Q: What is the target, and how does the starting design sit on it?

A: The target is a DUF5615 family PIN-like protein from Bacteroidota: MKLLFDQNISFRVISKLDTIFHGSGQVKDLGLQNYSDINIWKYAKENNFSIVTFDSDFFDLANLYGHPPKIIWLRTGNRTTQELAELLISKSEVIIDFISNPTNNELACIEIDI

The starting design, our initial reference, is an 83-residue minibinder: DRIYFYFRPGGVFVRFFIYDEPRDDGRAEAKAHVYFYDDDDDDYEYYTVPLPTTDRSGSREYSRAIAFVLRFIRRRLRRRRRQ

This is the structural model for those sequences.
């Protein structure tokens, strides 16, 4: 499963996650920096990404339009790229279950509040 | 640490989280807090839902807990419609 990291998340996180979240991308690194939030959301849907964000904007889009894509909302405070990678690795089982388990098909957003 | 799950079943905005509450006998009791919001984001109802415990100490499968909570939510939404 692939993650699309919002623009304000460092692309350097991707290489730290490549064994678990292979094929992940980041908005600016993919050249999507000029896209509106709705167009990034549509890109994620069409390319089988789940969106990782610090902000409520994509959570709001999921509330309006449903999923896919699913939204991973991080309420973590200030963290280094390494600390963020370690958090995502430590929560990877629950994140993978949220995204891929059919029993969770109704769920649109997971919020990780640390 | 808390992990919240969100969705909008039947147009009702719902969030929930699952947690363990310590018991006096040293075992943990699994529970969920489930929040139902009406069309005005300022108003909500919430419920504390006891979850089935397992014999395995310190272990809980998130998938089974989530499935139980989703059944509770669907039953509650049916009751609201009948009112």
């Amino acid at each position: 499963m692939k993650l699309l990291f919002d623009q304000n998340i460092s692309f350097r996180v991707i290489s730290k996650l490549d064994t678990i979240f292979h094929g992940s991308g980041q908005v600016k690194d993919l050249g999507l920096q000029n896209y509106s939030d709705i167009n990034i959301w549509k890109y994620a849907k069409e390319n089988n990404f789940s969106i990782v964000t610090f902000d409520s904007d994509f959570f709001d889009l999921a509330n309006l339009y449903g999923h896919p894509p699913k939204i991973i909302w991080l309420r973590t405070g200030n963290r280094t790229t390494q600390e963020l990678a370690e958090l995502l690795i430590s929560k990877s089982e629950v994140i993978i279950d949220f995204i891929s388990n059919p029993t969770n098909n109704e769920l649109a957003c997971i919020e990780i509040d640390i | 640490d808390r992990i919240y799950f969100y969705f909008r079943p039947g147009g009702v905005f719902v969030r929930f989280f699952i947690y363990d509450e310590p018991r006096d006998d040293g075992r943990a009791e699994a529970k969920a807090h489930v929040y139902f919001y009406d069309d005005d984001d300022d108003d909500y109802e919430y419920y504390t839902v006891p979850l089935p415990t397992t014999d395995r100490s310190g272990s809980r499968e998130y998938s089974r807990a989530i499935a139980f909570v989703l059944r509770f939510i669907r039953r509650r939404l049916r009751r609201r419609r009948r009112q």

Its first strand pairs with the target's backbone at A108, C109, E111 and D113, while its second strand and helix add side-chain contacts. All structures and changes in binding here are computed, not measured.

Q: What does the mutant R2->Y/F5->P/F7->L do?

A: Binder R2 makes a backbone hydrogen bond with target D113, F5 rests against target F98, L107 and I110, and F7 against E106 and L107. The mutant comes out far behind in the prediction, with no reliable placement. Proline lacks a backbone NH and probably disrupts the strand, though it is not tested alone.

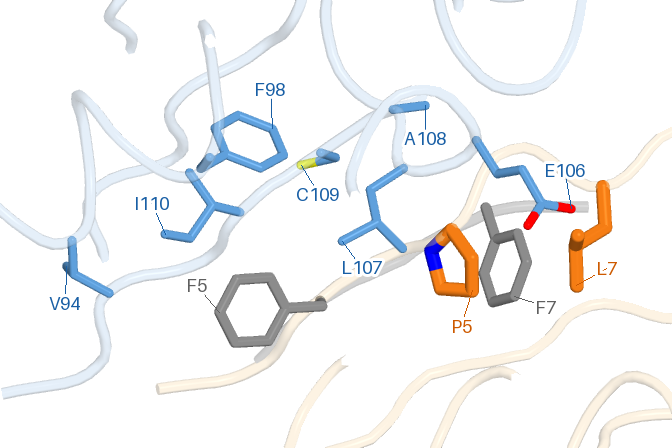
F5->P/F7->L overlaid on the earlier pose near target F98, L107 and I110, with old side chains gray, new ones orange and target residues blue. Only one of the repeated predictions is pictured each time, with dashes for its possible hydrogen bonds; a bond that most other predictions lack is treated as absent in the text.

Q: And F5->Y/F7->Y?

A: Both phenylalanines touch target L107. The prediction is level with the reference. The tyrosines keep the same partners, suggesting room for their hydroxyls.

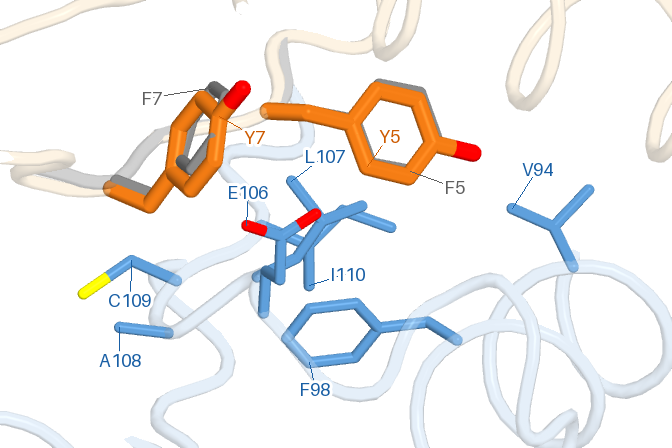
F5->Y/F7->Y beside target F98, E106, L107 and I110.

Q: What about D1->L/R2->M/F5->E?

A: Binder D1 forms a salt bridge with target K91 and touches I114, R2 pairs with D113, and F5 covers the hydrophobic patch around F98. This one lands far behind in the prediction, without a trustworthy pose. Burying glutamate's charge in that patch is a likely cause.

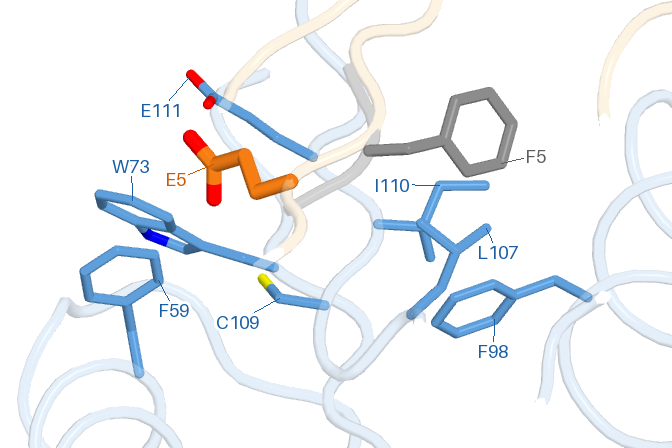
F5->E near target F98, L107 and I110.

Q: How does Y4->F/Y6->W fare?

A: Both tyrosines lie against target E111, and Y6 also touches F59 and C109. The mutant ties in the prediction. Backbone pairing persists, and W6 still meets F59 and C109 and hydrogen-bonds to E111, so other aromatics seem acceptable.

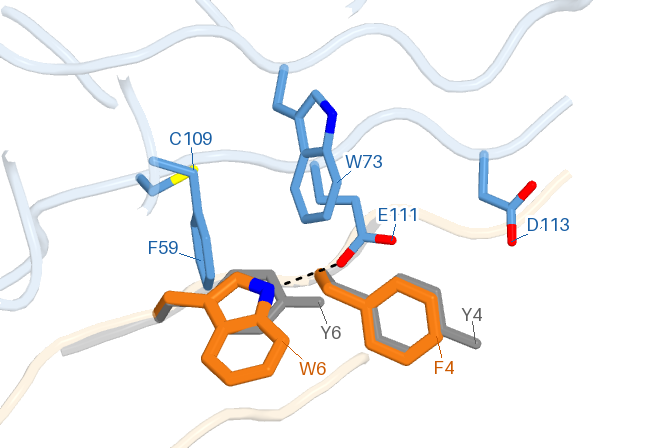
Y4->F/Y6->W near target F59, C109 and E111.

Q: What happens with Y6->A/I66->L/R74->Y?

A: Binder Y6 spans target F59, C109 and E111, I66 grazes D97, N104 and L107, and R74 forms a salt bridge with E106. The prediction puts it behind. A6 keeps its backbone bonds but loses side-chain contact with C109 and E111, while Y74 trades the salt bridge for a hydrogen bond. Either loss could matter.

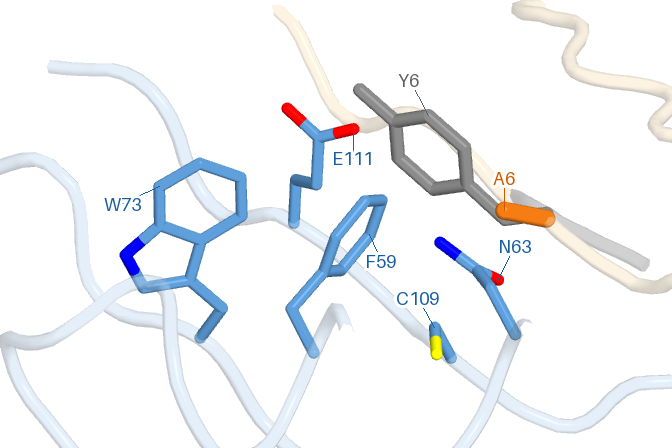
Y6->A near target F59, C109 and E111.

Q: And Y4->L/I66->A/L70->A?

A: Binder Y4 lies along target E111, while I66 and L70 brush L107 and nearby residues. It falls far behind in the prediction, and no dependable pose emerges. Shrinking two helix side chains may undermine the binder's own core, but the cause is uncertain.

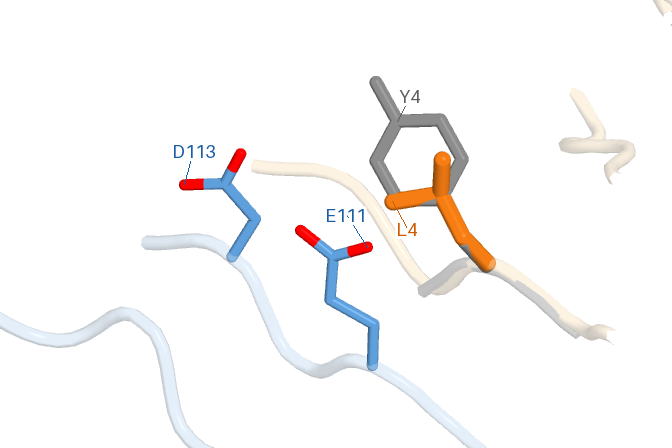
Y4->L beside target E111 and D113.

Q: What of Y6->N/L70->R/R74->K?

A: Binder Y6 covers target F59, C109 and E111, L70 skims T103, E106 and L107, and R74 pairs with E106. The mutant comes out behind in the prediction. N6 still hydrogen-bonds to E111, and R70 takes over the E106 salt bridge as K74 lets go. These polar contacts may not replace the lost ring and leucine.

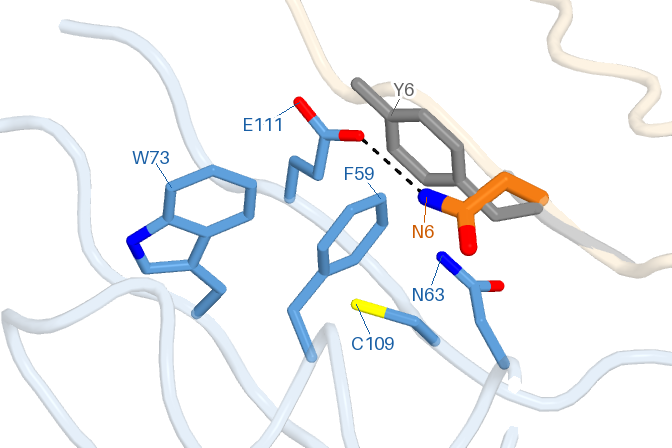
Y6->N near target F59, C109 and E111.

Q: How about F5->M/F13->Y/I66->V?

A: Binder F5 sits in the target's F98 patch, F13 meets target F59 and N63, and I66 grazes D97, N104 and L107. In the prediction it trails the reference. M5 keeps its partners, Y13 only brushes its own, and V66 loses D97. A looser fit is plausible, with no single mutation clearly responsible.

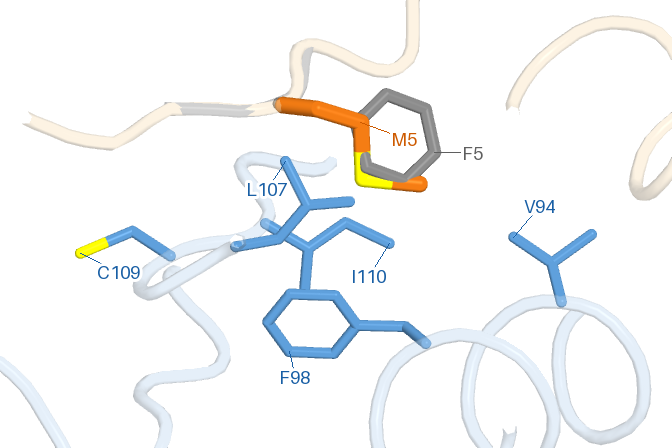
F5->M against target F98, L107 and I110.

Q: What does F13->L/D24->E do?

A: Binder F13 leans on target F59 and N63, and D24 has no lasting target contact. The mutant comes out ahead in the prediction and becomes the reference. L13 only skims N63 and E24 stays off the interface, so the contacts do not explain the gain.

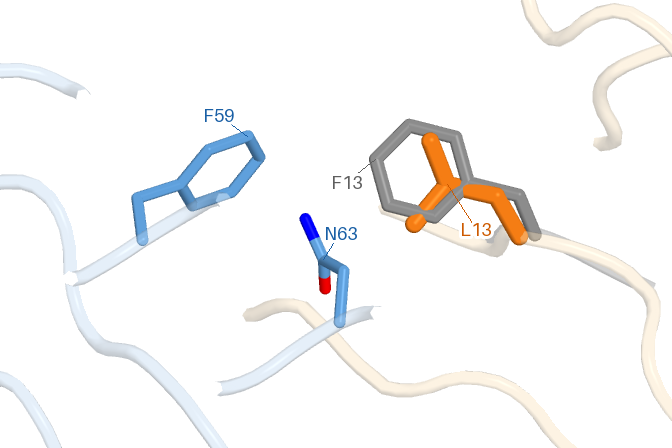
F13->L near target F59 and N63.

Q: And D1->E/S59->H/L70->F?

A: Binder D1 now touches just target I114, S59 grazes E93 and D97, and L70 lies lightly against T103, E106 and L107. This finishes behind in the prediction. E1 gains a salt bridge to K91 and F70 presses on L107, but H59 loses touch with the target. The bulkier helix residues may fit poorly.

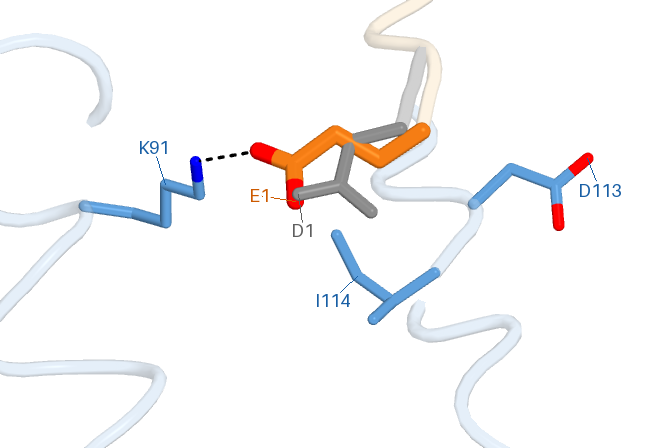
D1->E near target K91, D113 and I114.

Q: What about D1->P/Y4->R?

A: Binder D1 touches target I114, and Y4 runs along E111. The prediction shows essentially no change. P1 keeps its contact and R4 adds salt bridges to E111 and D113, which may be too exposed to water to contribute much.

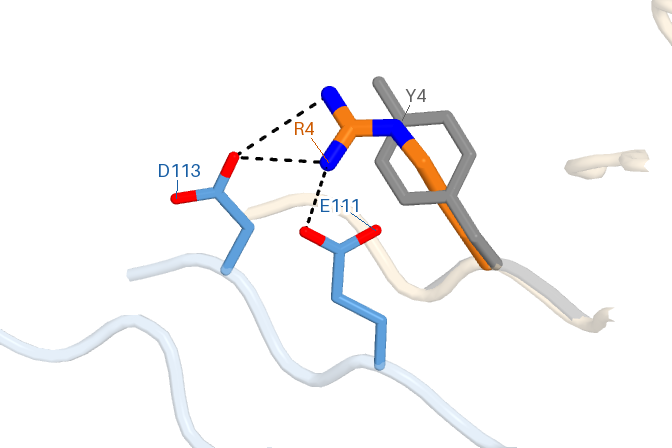
Y4->R beside target E111 and D113.

Q: How does S59->T/A67->S fare?

A: Binder S59 brushes target E93 and D97, and A67 brushes T103. It draws level in the prediction. T59 hydrogen-bonds to E93 and rests against D97, apparently for little net gain, while S67 remains peripheral.

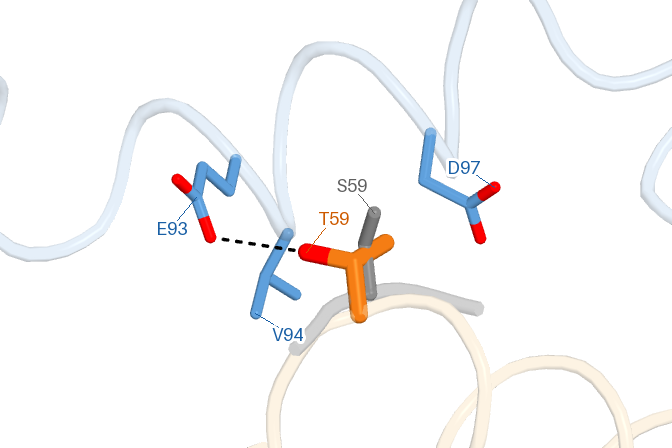
S59->T near target E93, V94 and D97.

Q: And R2->F/Y4->I?

A: Binder R2 and Y4 pair through their backbones with target D113 and E111. The mutant slips behind in the prediction. Both bonds survive, so the contacts offer no explanation. Losing a positive charge near these acidic residues could contribute.

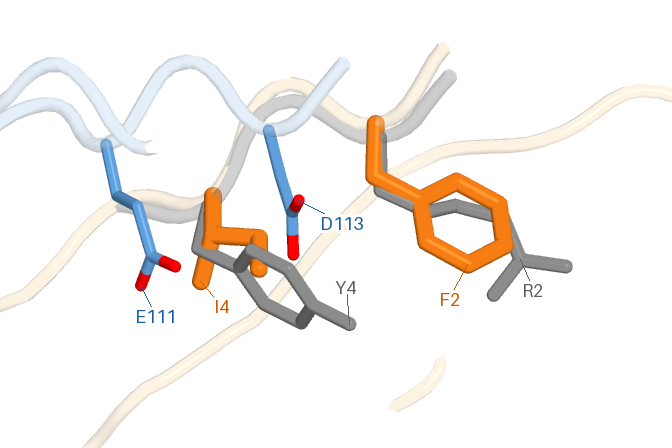
R2->F/Y4->I beside target E111 and D113.

Q: What happens with F5->Y/R15->Q/S59->V?

A: Binder F5 occupies the target's F98 patch, R15 grazes E111, and S59 grazes E93 and D97. The prediction places it ahead, making it the reference. Y5 and Q15 keep the same partners, while V59 settles against E93 and D97. That closer fit may help, though threonine's added contacts brought no gain and valine is not tested alone.

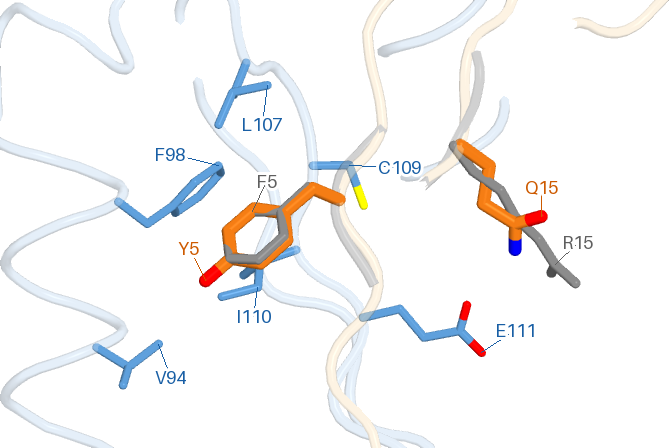
F5->Y/R15->Q near target F98, L107, I110 and E111.

Q: What of D42->G/T48->E/Y62->H?

A: Binder D42 and T48 make no steady contact, and Y62 skims target V94. It comes out even in the prediction. G42 and E48 stay clear of the target and H62 only skims V94, consistent with a largely unchanged interface.

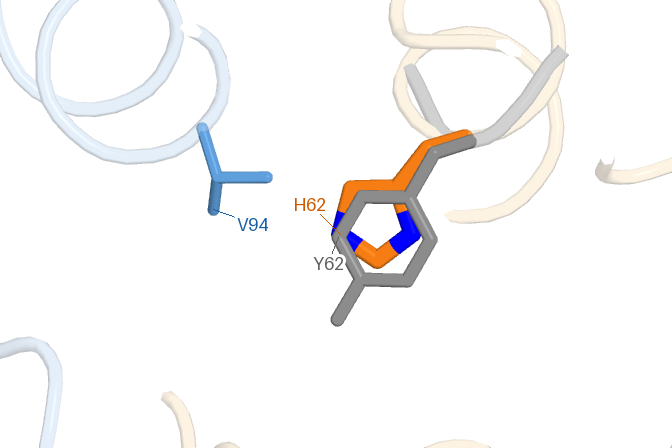
Y62->H beside target V94.

Q: And I3->L/Y62->N?

A: Binder I3 rests on target I110, and Y62 lightly touches V94. Neither design leads in the prediction. L3 shifts to V94 and I112 while N62 loses contact, so one set of hydrophobic contacts may substitute for another.

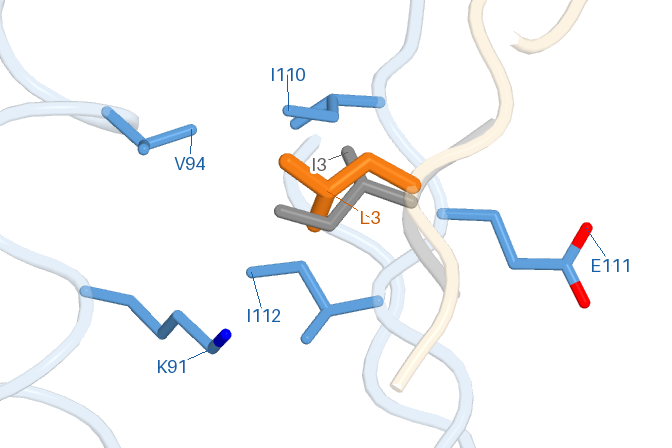
I3->L among target V94, I110 and I112.

Q: How about L13->R/F16->I/I66->P?

A: Binder L13 grazes target N63, F16 lies against L107, and I66 brushes D97, N104 and L107. The mutant ends far behind in the prediction, with no credible placement. Proline probably breaks the helix, and the other mutations may add to the damage.

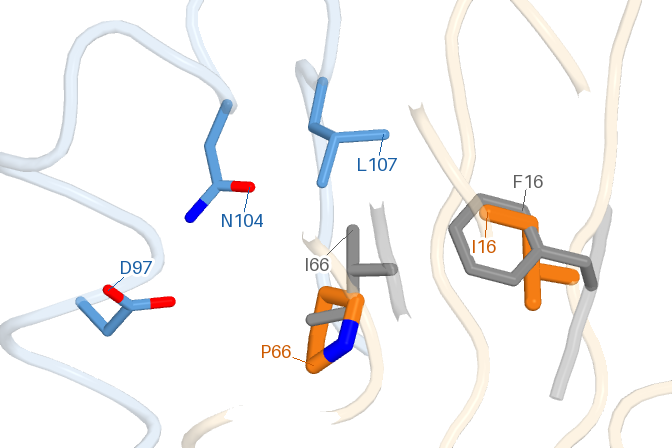
F16->I/I66->P near target D97, N104 and L107.

Q: What does P9->S/E61->A/Y62->H do?

A: Binder P9 and E61 have no stable target contact, and Y62 skims V94. It comes out ahead in the prediction and takes over as the reference. H62 now sits firmly against V94, and binder R8 gains a hydrogen bond to target N63's backbone, though Y4 loses contact with D113. Since Y62->H brought no gain in other company, the other mutations may matter, perhaps with S9 freeing the backbone beside R8.

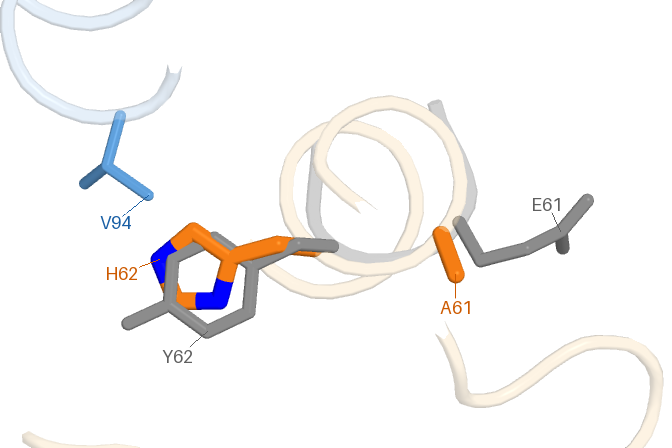
E61->A/Y62->H near target V94.

Q: And Y4->F/I73->T?

A: Binder Y4 lies along target E111, and I73 is off the interface. The prediction is about the same. F4 retains the backbone bond and side-chain contact, again suggesting that the hydroxyl is dispensable.

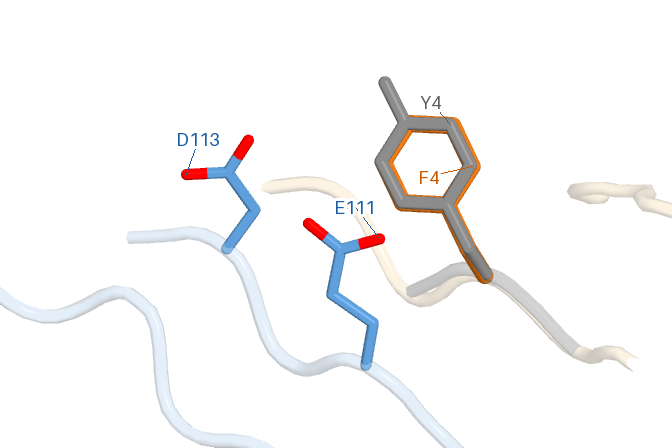
Y4->F beside target E111 and D113.

Q: Which design is best overall?

A: The one carrying F5->Y/P9->S/F13->L/R15->Q/D24->E/S59->V/E61->A/Y62->H comes out far ahead of the start in the prediction, with a confidently modelled interface: DRIYYYFRSGGVLVQFFIYDEPREDGRAEAKAHVYFYDDDDDDYEYYTVPLPTTDRSGVRAHSRAIAFVLRFIRRRLRRRRRQ

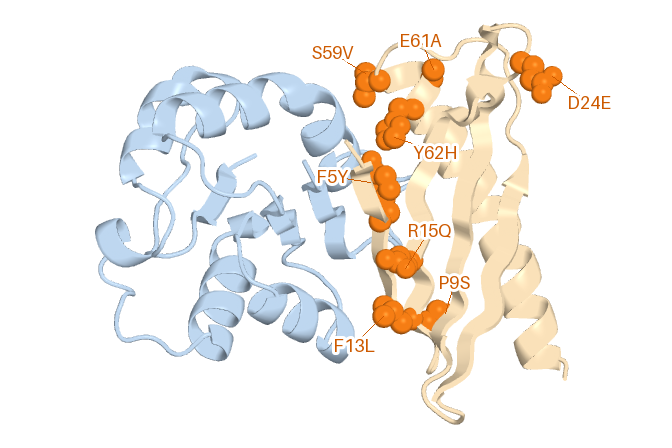
The final complex, with the target pale blue, the binder pale orange and side chains that differ from the start as orange spheres.

Q: What does this target want from a binder?

A: The predictions favor a strand whose positions 2, 4 and 6 pair with the target's backbone between A108 and D113. They favor phenylalanine or tyrosine at binder 5 and 7, covering target F98, I110, L107 and E106, and a large aromatic at 6 against F59 and C109. Position 4 accepts tyrosine, phenylalanine or arginine, and 3 accepts isoleucine or leucine.

Around that strand, the best design has binder R8 reaching target N63, F16 on L107, V59 against E93 and D97, H62 on V94, S63 hydrogen-bonding to D97 and N101, and R74 paired with E106.

The predictions argue against proline within the pairing strand or helix, a negative charge at 5, small residues at 6, and replacing R2, I66 or L70, although all this evidence comes from combined mutations. Extra salt bridges do not by themselves promise stronger predicted binding.